# Reading the interface of a minibinder against a SpoVT-AbrB domain protein

The starting design is a 73-residue helical minibinder that lays its second helix across a SpoVT-AbrB domain-containing protein from Verrucomicrobiota. All structures and binding outcomes here are computed, and none is measured.

Target sequence: MPWSVPKCTAKPAGLTVGLPANSFEGVFDFKLDAKGRVSVPSEWRPGKGEALPLRLLQWRTLEVPVLKALSGEAFSAMIESIDGSDLSAGIKSQRKGLLYSRNTQVTINDQGKVLIPRKLVEEHGLEPGGSVHLFGRGTNFDIVSPRDHGAMLQAEEALLDDLYASVDFS

Starting binder: SEFGLSPELLRAFEEYLAESKAYRQRMRRAAEAGDDEGYARAEFDFNVFLVFFAIFLYENPGARRLLERLRRS

This is the structural model for those sequences.
């Protein structure tokens, strides 16, 4: 589990380099309105008169299609991780190119709404008036369509079974 | 013969596997040395890498099938 496995709960100093401050916790169901806006939980919202800039990344979590929402700081940390790797310049360029090309800047406004661009609404099987499932992932969250919601729940259940099976109690 | 992978895609798949191994070795070495900061950094970098490996597997179903075969053996 890439972004959803921060089970090392200790916070060494190295963990805070470039990581976002906001914590996205919980699983929620909301409605997508006719204009492509979806509410987020009150705990995820900026203060009055503020907006929280995010990036929507066309992505997969547990092989399930998602729109992954992350802060500019979290996105910068991904870029820095690629740049700091031992990979060739060509591979670094290709990976950064995928991040930039699959990414759309949005905001959570002070009313707790995110406008999802029409192209992404259509491509990810979201429907105005339909449900949108939000999965908190700590430093980011996943927006999951009703079509893929069951697959996400099944994938998470399988992961928990694997984790429990791998725990040595003897 | 195999999973419909071109020589270029097979090489890329093998490079992803080698990269995965390198991150796991980095984490193991940090754990053995008691280097909590190094472990946390290696884990973050590994998680970023896994996203790109997932994209590669999604775009190349033959590679995903090959990975599944390797995990069963």
């Amino acid at each position: 589990m890439p972004w959803s496995v921060p089970k090392c709960t200790a916070k060494p100093a190295g963990l805070t380099v470039g990581l976002p401050a906001n914590s996205f916790e919980g699983v929620f169901d909301f409605k997508l309105d006719a204009k492509g806006r979806v509410s987020v939980p009150s705990e995820w919202r900026p203060g009055k008169g503020e907006a929280l800039p995010l990036r929507l990344l066309q992505w997969r979590t547990l092989e399930v299609p998602v729109l992954k929402a992350l802060s500019g700081e979290a996105f910068s940390a991904m870029i820095e991780s690629i740049d700091g790797s031992d990979l060739s310049a060509g591979i670094k360029s290709q990976r950064k190119g995928l991040l930039y090309s699959r990414n759309t800047q949005v905001t959570i406004n002070d009313q707790g709404k995110v406008l999802i661009p029409r192209k992404l609404v259509e491509e990810h099987g979201l429907e105005p008036g339909g449900s949108v499932h939000l999965f908190g992932r700590g430093t980011n969250f996943d927006i999951v369509s009703p079509r893929d919601h069951g697959a996400m729940l099944q994938a998470e259940e399988a992961l928990l079974d694997d984790l429990y099976a791998s725990v040595d109690f003897s | 013969s195999e999973f419909g992978l071109s020589p270029e895609l097979l090489r890329a798949f093998e490079e992803y596997l080698a990269e995965s191994k390198a991150y796991r070795q980095r984490m193991r070495r940090a754990a053995e040395a008691g280097d909590d900061e190094g472990y946390a950094r290696a884990e973050f970098d590994f998680n970023v890498f896994l996203v790109f490996f997932a994209i590669f597997l999604y775009e190349n179903p033959g590679a995903r099938r090959l990975l599944e075969r390797l995990r069963r053996s």

On helix 2, binder Phe44 and Val48 rest against the target helix carrying Ala77, Met78 and Ser81, and binder Asp45 hydrogen-bonds to that serine. Binder Val51 and Ile55 meet target Trp59 on a strand, while binder Phe52 sits among target Ile82, Arg95, Leu98 and Leu99. From helix 1, binder Glu19 forms a salt bridge with target Arg95.

Each trial makes several swaps in the best binder so far, the incumbent, and is compared with it.

## The target helices around Ser81 and Arg95

Trial 1 is p.Glu43Met + p.Phe44Ile. Binder Glu43 only grazes target Val5, whereas Phe44 lies against target Leu19, Ala77 and Ser81. The variant is predicted to underperform the incumbent by a wide margin. It has no reliable pose, so its contacts cannot be read. A short, branched isoleucine may fail to cover the surface the ring covers, though the neighboring swap could contribute.

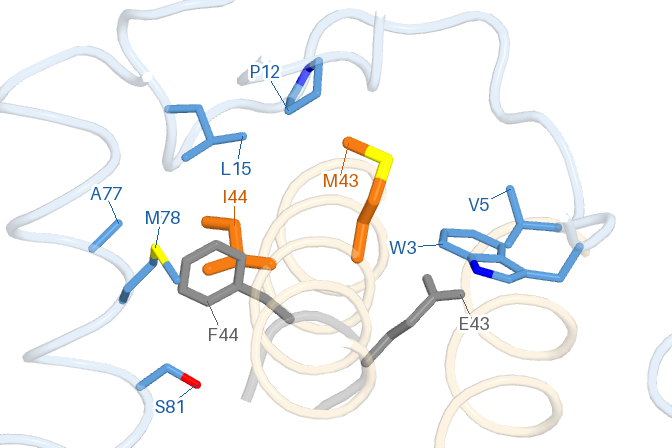
The p.Phe44Ile + p.Glu43Met swaps with target Val5, Ala77, Met78 and Ser81, showing old side chains in gray, new ones in orange and target residues in blue. The close-ups each come from a single predicted structure, whose polar contacts are dashed; a bond that most other predictions lack is treated as absent in the text.

Trial 2 makes p.Tyr16Pro + p.Glu19Arg in helix 1. Binder Tyr16 brushes target Arg95, and Glu19 pairs with that arginine while touching target Leu87. Together the swaps greatly weaken predicted binding, and no dependable placement emerges. Both are plausible causes: proline interrupts helical hydrogen bonding, and the new arginine would face another positive charge.

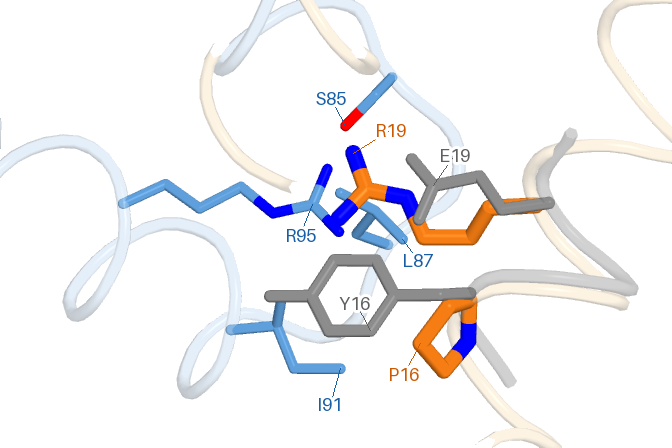
The p.Glu19Arg + p.Tyr16Pro variant laid onto the earlier pose, beside target Leu87, Ile91 and Arg95.

## The target strand around Trp59

Trial 3 is p.Ala54His + p.Tyr58Gly. Binder Ala54 has no regular partner, while Tyr58 leans on and hydrogen-bonds to target Arg60. By the model's reckoning, the variant is a stronger binder, and it becomes the incumbent. The pose shifts, His54 reaches target Glu63, Gly58 makes no lasting contact, and binder Phe44 leaves target Leu19. Histidine's extra reach may account for the gain, but neither swap is tested alone.

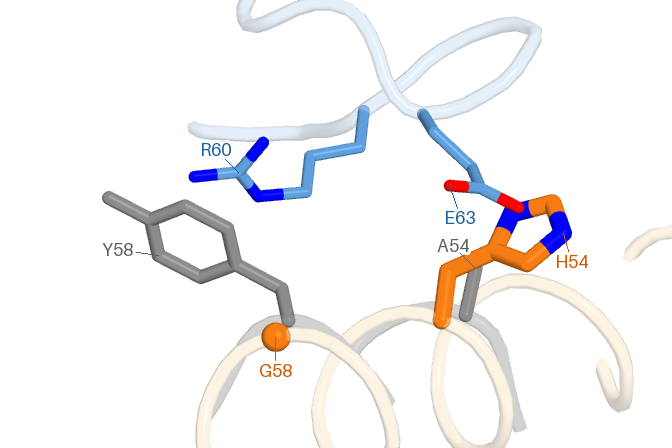
The p.Ala54His + p.Tyr58Gly swaps beside target Arg60 and Glu63.

Trial 4 is p.Glu14Arg + p.Val51Met. Binder Glu14 has no consistent target contact, and Val51 touches only target Trp59. This variant is predicted to bind the target far better, and both swaps are carried forward. In a shifted pose, Met51 fits among target Trp3, Trp59, Lys68 and Met78, with a backbone hydrogen bond to Trp59. Binder Arg14 and Leu17 meet target Phe169, binder Glu19 regains target Leu87, and binder Arg41 hydrogen-bonds to the backbone of target Val17, although His54 loses target Glu63. A reasonable inference is that long, flexible methionine fills space valine cannot reach, with the other new contacts possibly helping.

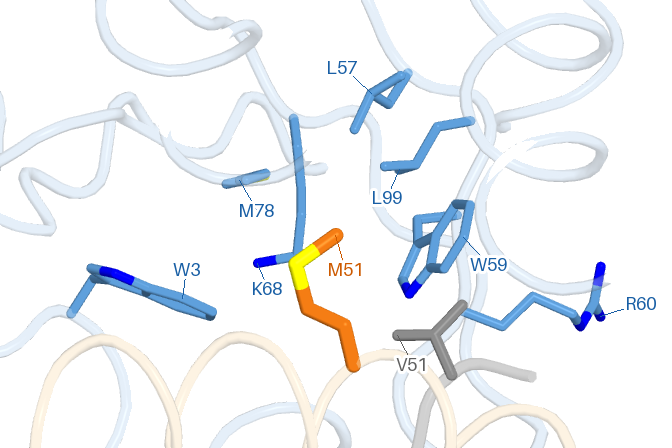
The p.Val51Met swap among target Trp3, Trp59, Lys68 and Met78.

## Helix 2 and its flanking helices

Trial 5 combines p.Arg41Met + p.Asp45Met + p.Leu57Phe + p.Leu66Met. Binder Arg41 bonds to the target's Val17 backbone and touches its Leu19, and Asp45 bonds to target Ser81. Binder Leu57 contacts target Leu62 and Leu159, and Leu66 contacts target Phe169. The computed binding outlook is strongly negative, with no trustworthy pose. Methionine cannot reproduce either side-chain hydrogen bond, which may explain part of the loss.

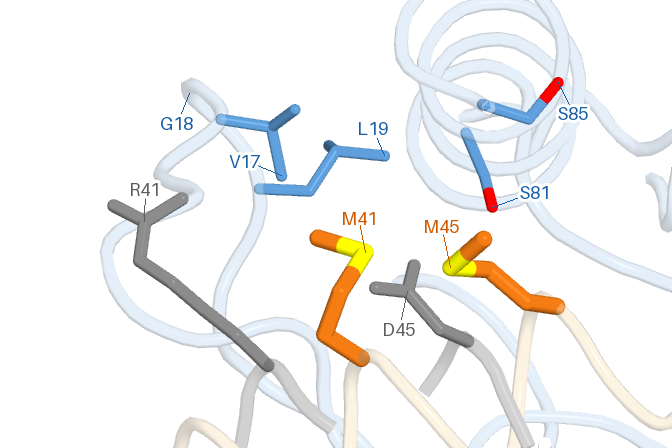
The p.Arg41Met + p.Asp45Met swaps near target Val17, Leu19 and Ser81.

Trial 6 is p.Glu15Val + p.Asp45Arg + p.Phe49Ile + p.Leu70Phe. Binder Glu15 and Phe49 skim target Ile91 and Arg95 respectively, Asp45 bonds to target Ser81, and Leu70 rests on target Phe169. In terms of predicted binding, this is a large step backward. The binder docks differently: Val15 meets target Leu62 and Glu156, Arg45 lands on target Trp59, Ile49 has no stable partner, and Phe70 meets target Trp3, Leu163, Ser166 and Val167. These contacts apparently do not make up for leaving the earlier arrangement.

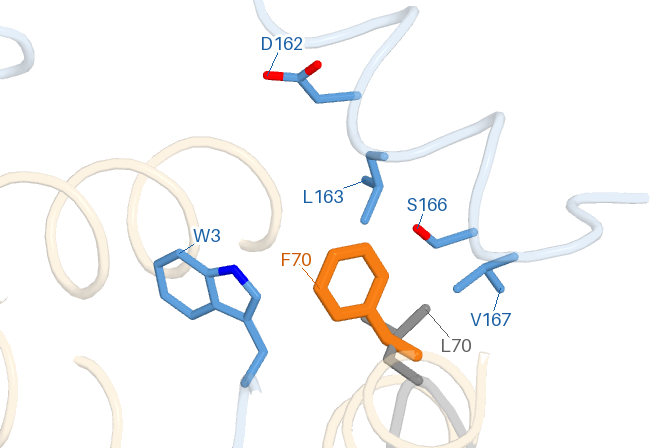
The p.Leu70Phe swap with target Trp3, Leu163, Ser166 and Val167, the old binder laid onto the new pose.

Trial 7 is p.Ser20Tyr + p.Met51Ile. Binder Ser20 just reaches target Leu163, and Met51 occupies its site among target Trp3, Trp59, Lys68 and Met78. On assessment, the modelled binder falls far short of the incumbent. Tyr20 finds target Leu160, but Ile51 keeps only Trp59. The pose shifts, separating binder Glu19, Arg41 and Phe52 from target Leu87, Val17 and Trp59 respectively. Like valine, isoleucine branches close to the backbone and probably lacks reach, though the bulky tyrosine could also displace the binder.

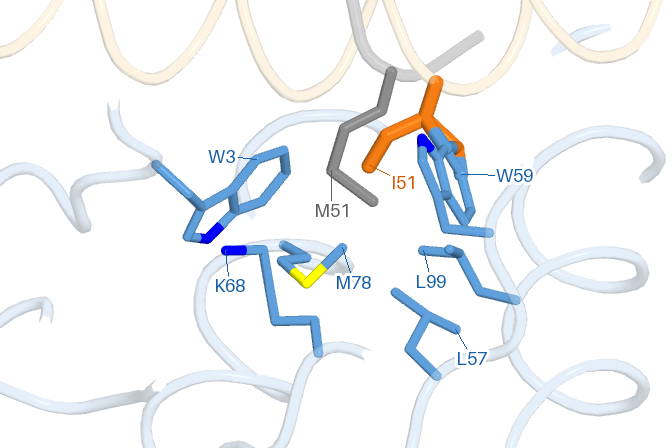
The p.Met51Ile swap with target Trp3, Trp59, Lys68 and Met78.

Trial 8 is p.Phe52Trp + p.Leu57Val. Binder Phe52 nestles among target Trp59, Ile82, Arg95, Leu98 and Leu99, and binder Leu57 touches target Leu62 and Leu159. The pair weakens predicted binding. Trp52 loses Ile82 but keeps the rest, and Val57 retains both partners. Binder Phe46, His54 and Arg72 even gain contacts with target Tyr164, Glu156 and Ala165 respectively. The contacts alone do not explain the loss, though tryptophan may fit less snugly.

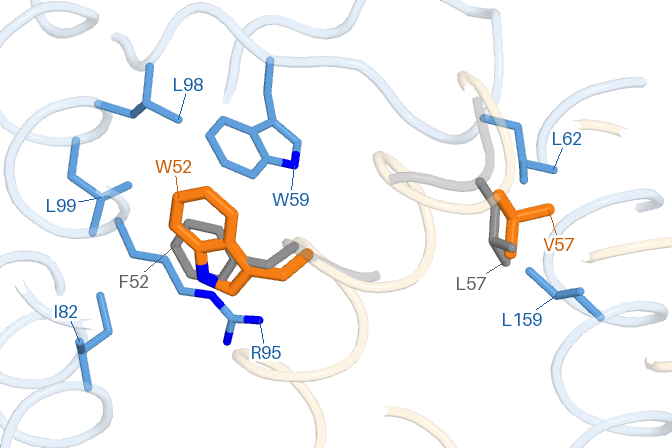
The p.Phe52Trp + p.Leu57Val swaps with target Trp59, Leu62, Ile82, Leu98 and Leu159.

Trial 9 is p.Asp36Ala + p.Phe44Gln + p.Asn47Val + p.Glu68Phe. Binder Asp36 has no settled contact, while Phe44 now spans target Leu19, Pro20, Ala77, Met78 and Ser81. Asn47 touches target Trp3, and Glu68 sits near the like charge of target Asp162. The model rates this variant a weaker binder than the incumbent. Gln44 holds none of the ring's contacts and Val47 only grazes Trp3, although Ala36 meets target Leu15 and Phe68 meets Asp162. The shifted binder picks up target Cys8, Lys11 and Pro12, while its Arg41 loses target Val17 and Leu19 and its Leu57 loses target Leu62. Losing the aromatic packing plausibly outweighs the peripheral gains.

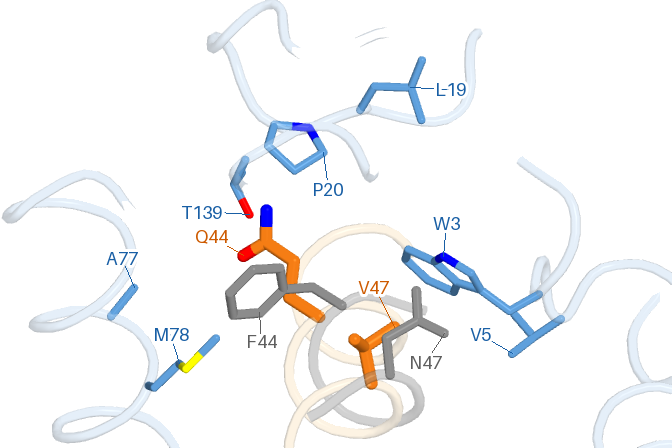
The p.Phe44Gln + p.Asn47Val swaps near target Trp3, Leu19, Pro20, Ala77 and Met78.

Trial 10 is p.Phe44Val + p.Asn47Thr + p.Val48Leu + p.His54Arg. Binder Phe44 and Asn47 start as in trial 9, and Val48 touches target Met78 and Ser81. His54 contacts target Thr61 and Leu159 and bonds to the backbone of target Leu62. The variant is expected to bind much worse, and its placement is uncertain. Removing the ring at 44 is again a suspect, but the other swaps cannot be cleared.

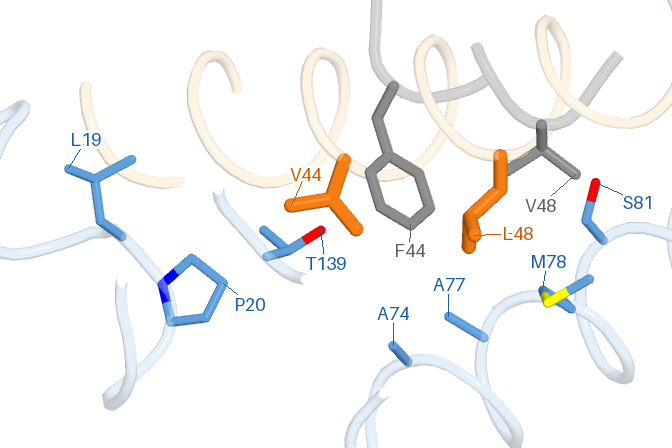
The p.Phe44Val + p.Val48Leu swaps with target Leu19, Ala77, Met78 and Ser81.

Trial 11 is p.Arg14Glu + p.Ile55Phe. Binder Arg14 lies on target Phe169, and Ile55 on target Trp59 and Arg60. The predicted outlook for binding is sharply negative, and no convincing pose appears. Phenylalanine may be too bulky against the strand, although this trial cannot separate that from the charge reversal at 14.

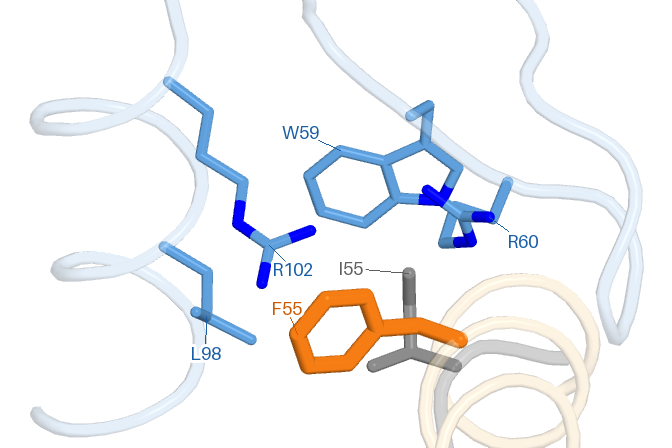
The p.Ile55Phe swap laid onto the earlier pose, with target Trp59, Arg60, Leu98 and Arg102.

Trial 12 is p.Tyr23Arg + p.Asp36Gln + p.Asp45Met + p.Phe52Tyr. Binder Tyr23 lightly touches target Ser85, Asp36 has no regular partner, Asp45 bonds to target Ser81, and Phe52 fills the site around target Ile82 and Leu99. For computed binding, this is a long step back from the incumbent, with no reliable structure to inspect. Possible costs are the missing serine bond and a hydroxyl pushed into largely nonpolar surroundings.

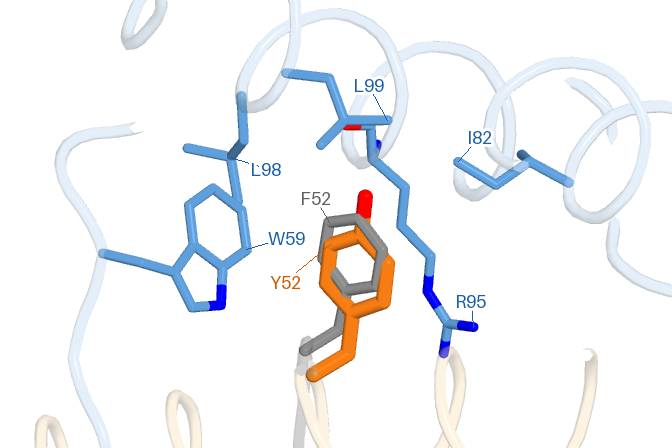
The p.Phe52Tyr swap laid onto the earlier pose, among target Trp59, Ile82, Arg95, Leu98 and Leu99.

## The target's C-terminal helix

Trial 13 is p.Arg14Glu + p.Ser20Ala + p.Gly58Tyr + p.Arg71Ala. Binder Arg14 contacts target Phe169, Ser20 grazes target Leu163, and Gly58 skims target Leu62 and Glu63. Arg71 touches target Ala165 and forms a salt bridge with target Asp162. The variant is predicted to outperform the incumbent and replaces it.

Glu14 has no steady partner, but Ala20 settles on Leu163, Tyr58 covers target Arg60, Leu62 and Glu63, and Ala71 touches Asp162 and makes a backbone hydrogen bond to target Ser166. Binder Lys21 gains target Val167 and Ser170, and Arg24 pairs with target Asp168, while binder Leu17 and Leu70 leave Phe169. The alanines may let the target helix lie closer. Since positions 14 and 58 return to their starting residues, neither Arg14 nor Gly58 appears essential.

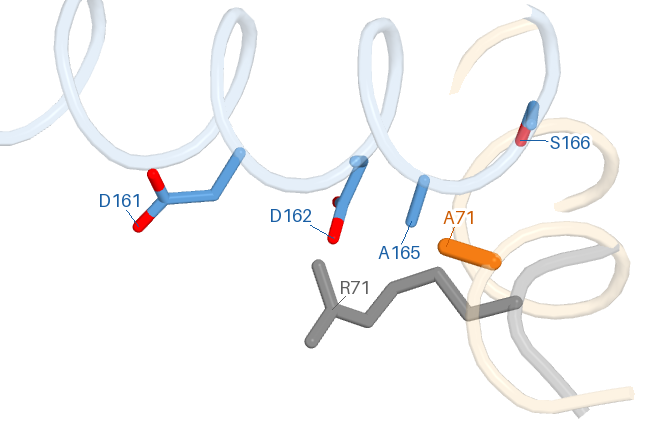
The p.Arg71Ala swap beside target Asp162, Ala165 and Ser166.

Trial 14 is p.Lys21Met + p.Glu37Asp. Binder Lys21 lies along target Val167 and bonds to the backbone of target Ser170, while Glu37 has no persistent contact. The swaps leave predicted binding about as it is, and the incumbent stays. Met21 keeps Val167 without the hydrogen bond, and Asp37 touches target Thr16. Either these edge contacts matter little or the changes offset each other.

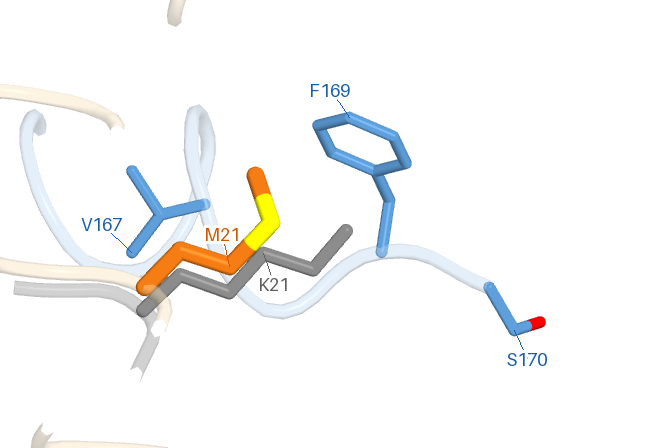
The p.Lys21Met swap near target Val167, Phe169 and Ser170.

## The target surface around Met78

Trial 15 is p.Tyr16Trp + p.Phe44Tyr + p.Met51Phe + p.His54Gln. Binder Tyr16 brushes target Arg95, and Phe44 covers its earlier patch plus target Thr139. Met51 contacts target Trp59, Lys68 and Met78, and His54 touches target Thr61 and Leu159. By the model's reckoning, the variant is about as good a binder as the incumbent, which is retained.

Trp16 rests on Arg95. Tyr44 keeps much of the patch and bonds to the Met78 backbone, Phe51 keeps methionine's partners and adds target Leu57, and Gln54 bonds to the backbone of target Arg60 and Leu62. Elsewhere, binder Glu37 gains a contact while binder Phe46, Leu57 and Arg64 lose some packing. The central sites seem to accept these side chains, though gains and losses may cancel.

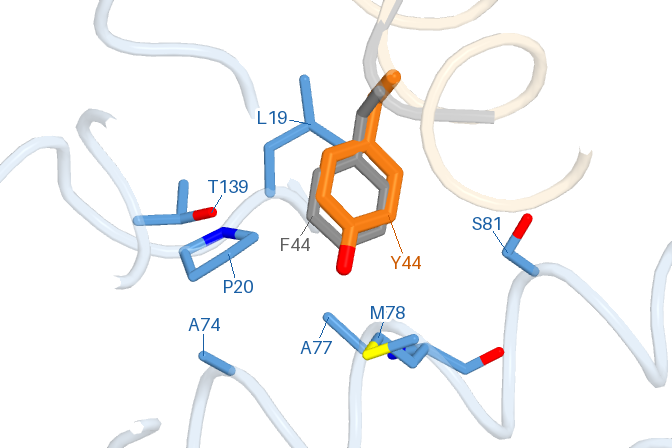
The p.Phe44Tyr swap with target Leu19, Pro20, Ala77, Met78 and Ser81.

## What the target wants from a binder

The best design comes from trial 13 and is predicted to bind far better than the start. Its net changes are p.Ser20Ala + p.Val51Met + p.Ala54His + p.Arg71Ala.

Final binder: SEFGLSPELLRAFEEYLAEAKAYRQRMRRAAEAGDDEGYARAEFDFNVFLMFFHIFLYENPGARRLLERLARS

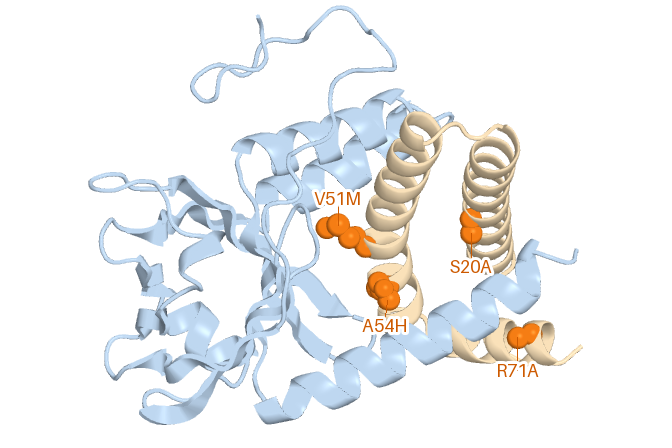
The final complex, with the target in pale blue, the binder in pale orange and side chains that differ from the start as orange spheres.

Because every trial combines swaps, preferences at single positions are inferences. The predictions favor an interface carried by binder helix 2, with an aromatic ring at 44, a far-reaching hydrophobic residue such as methionine or phenylalanine at 51, and phenylalanine at 52, flanked by Val48 and Ile55. Around that core, they favor keeping the polar links from binder Glu19, Arg41 and Asp45, with histidine or perhaps glutamine at 54. Alanines at 20 and 71 appear to suit the target's C-terminal helix.

The predictions disfavor variants that remove the ring at 44, put valine or isoleucine at 51, enlarge 52 or 55, replace Asp45 with methionine or arginine, or combine a helix 1 proline with a charge reversal at 19. Extra contacts at the rim do not appear to compensate for a poorer fit in the center.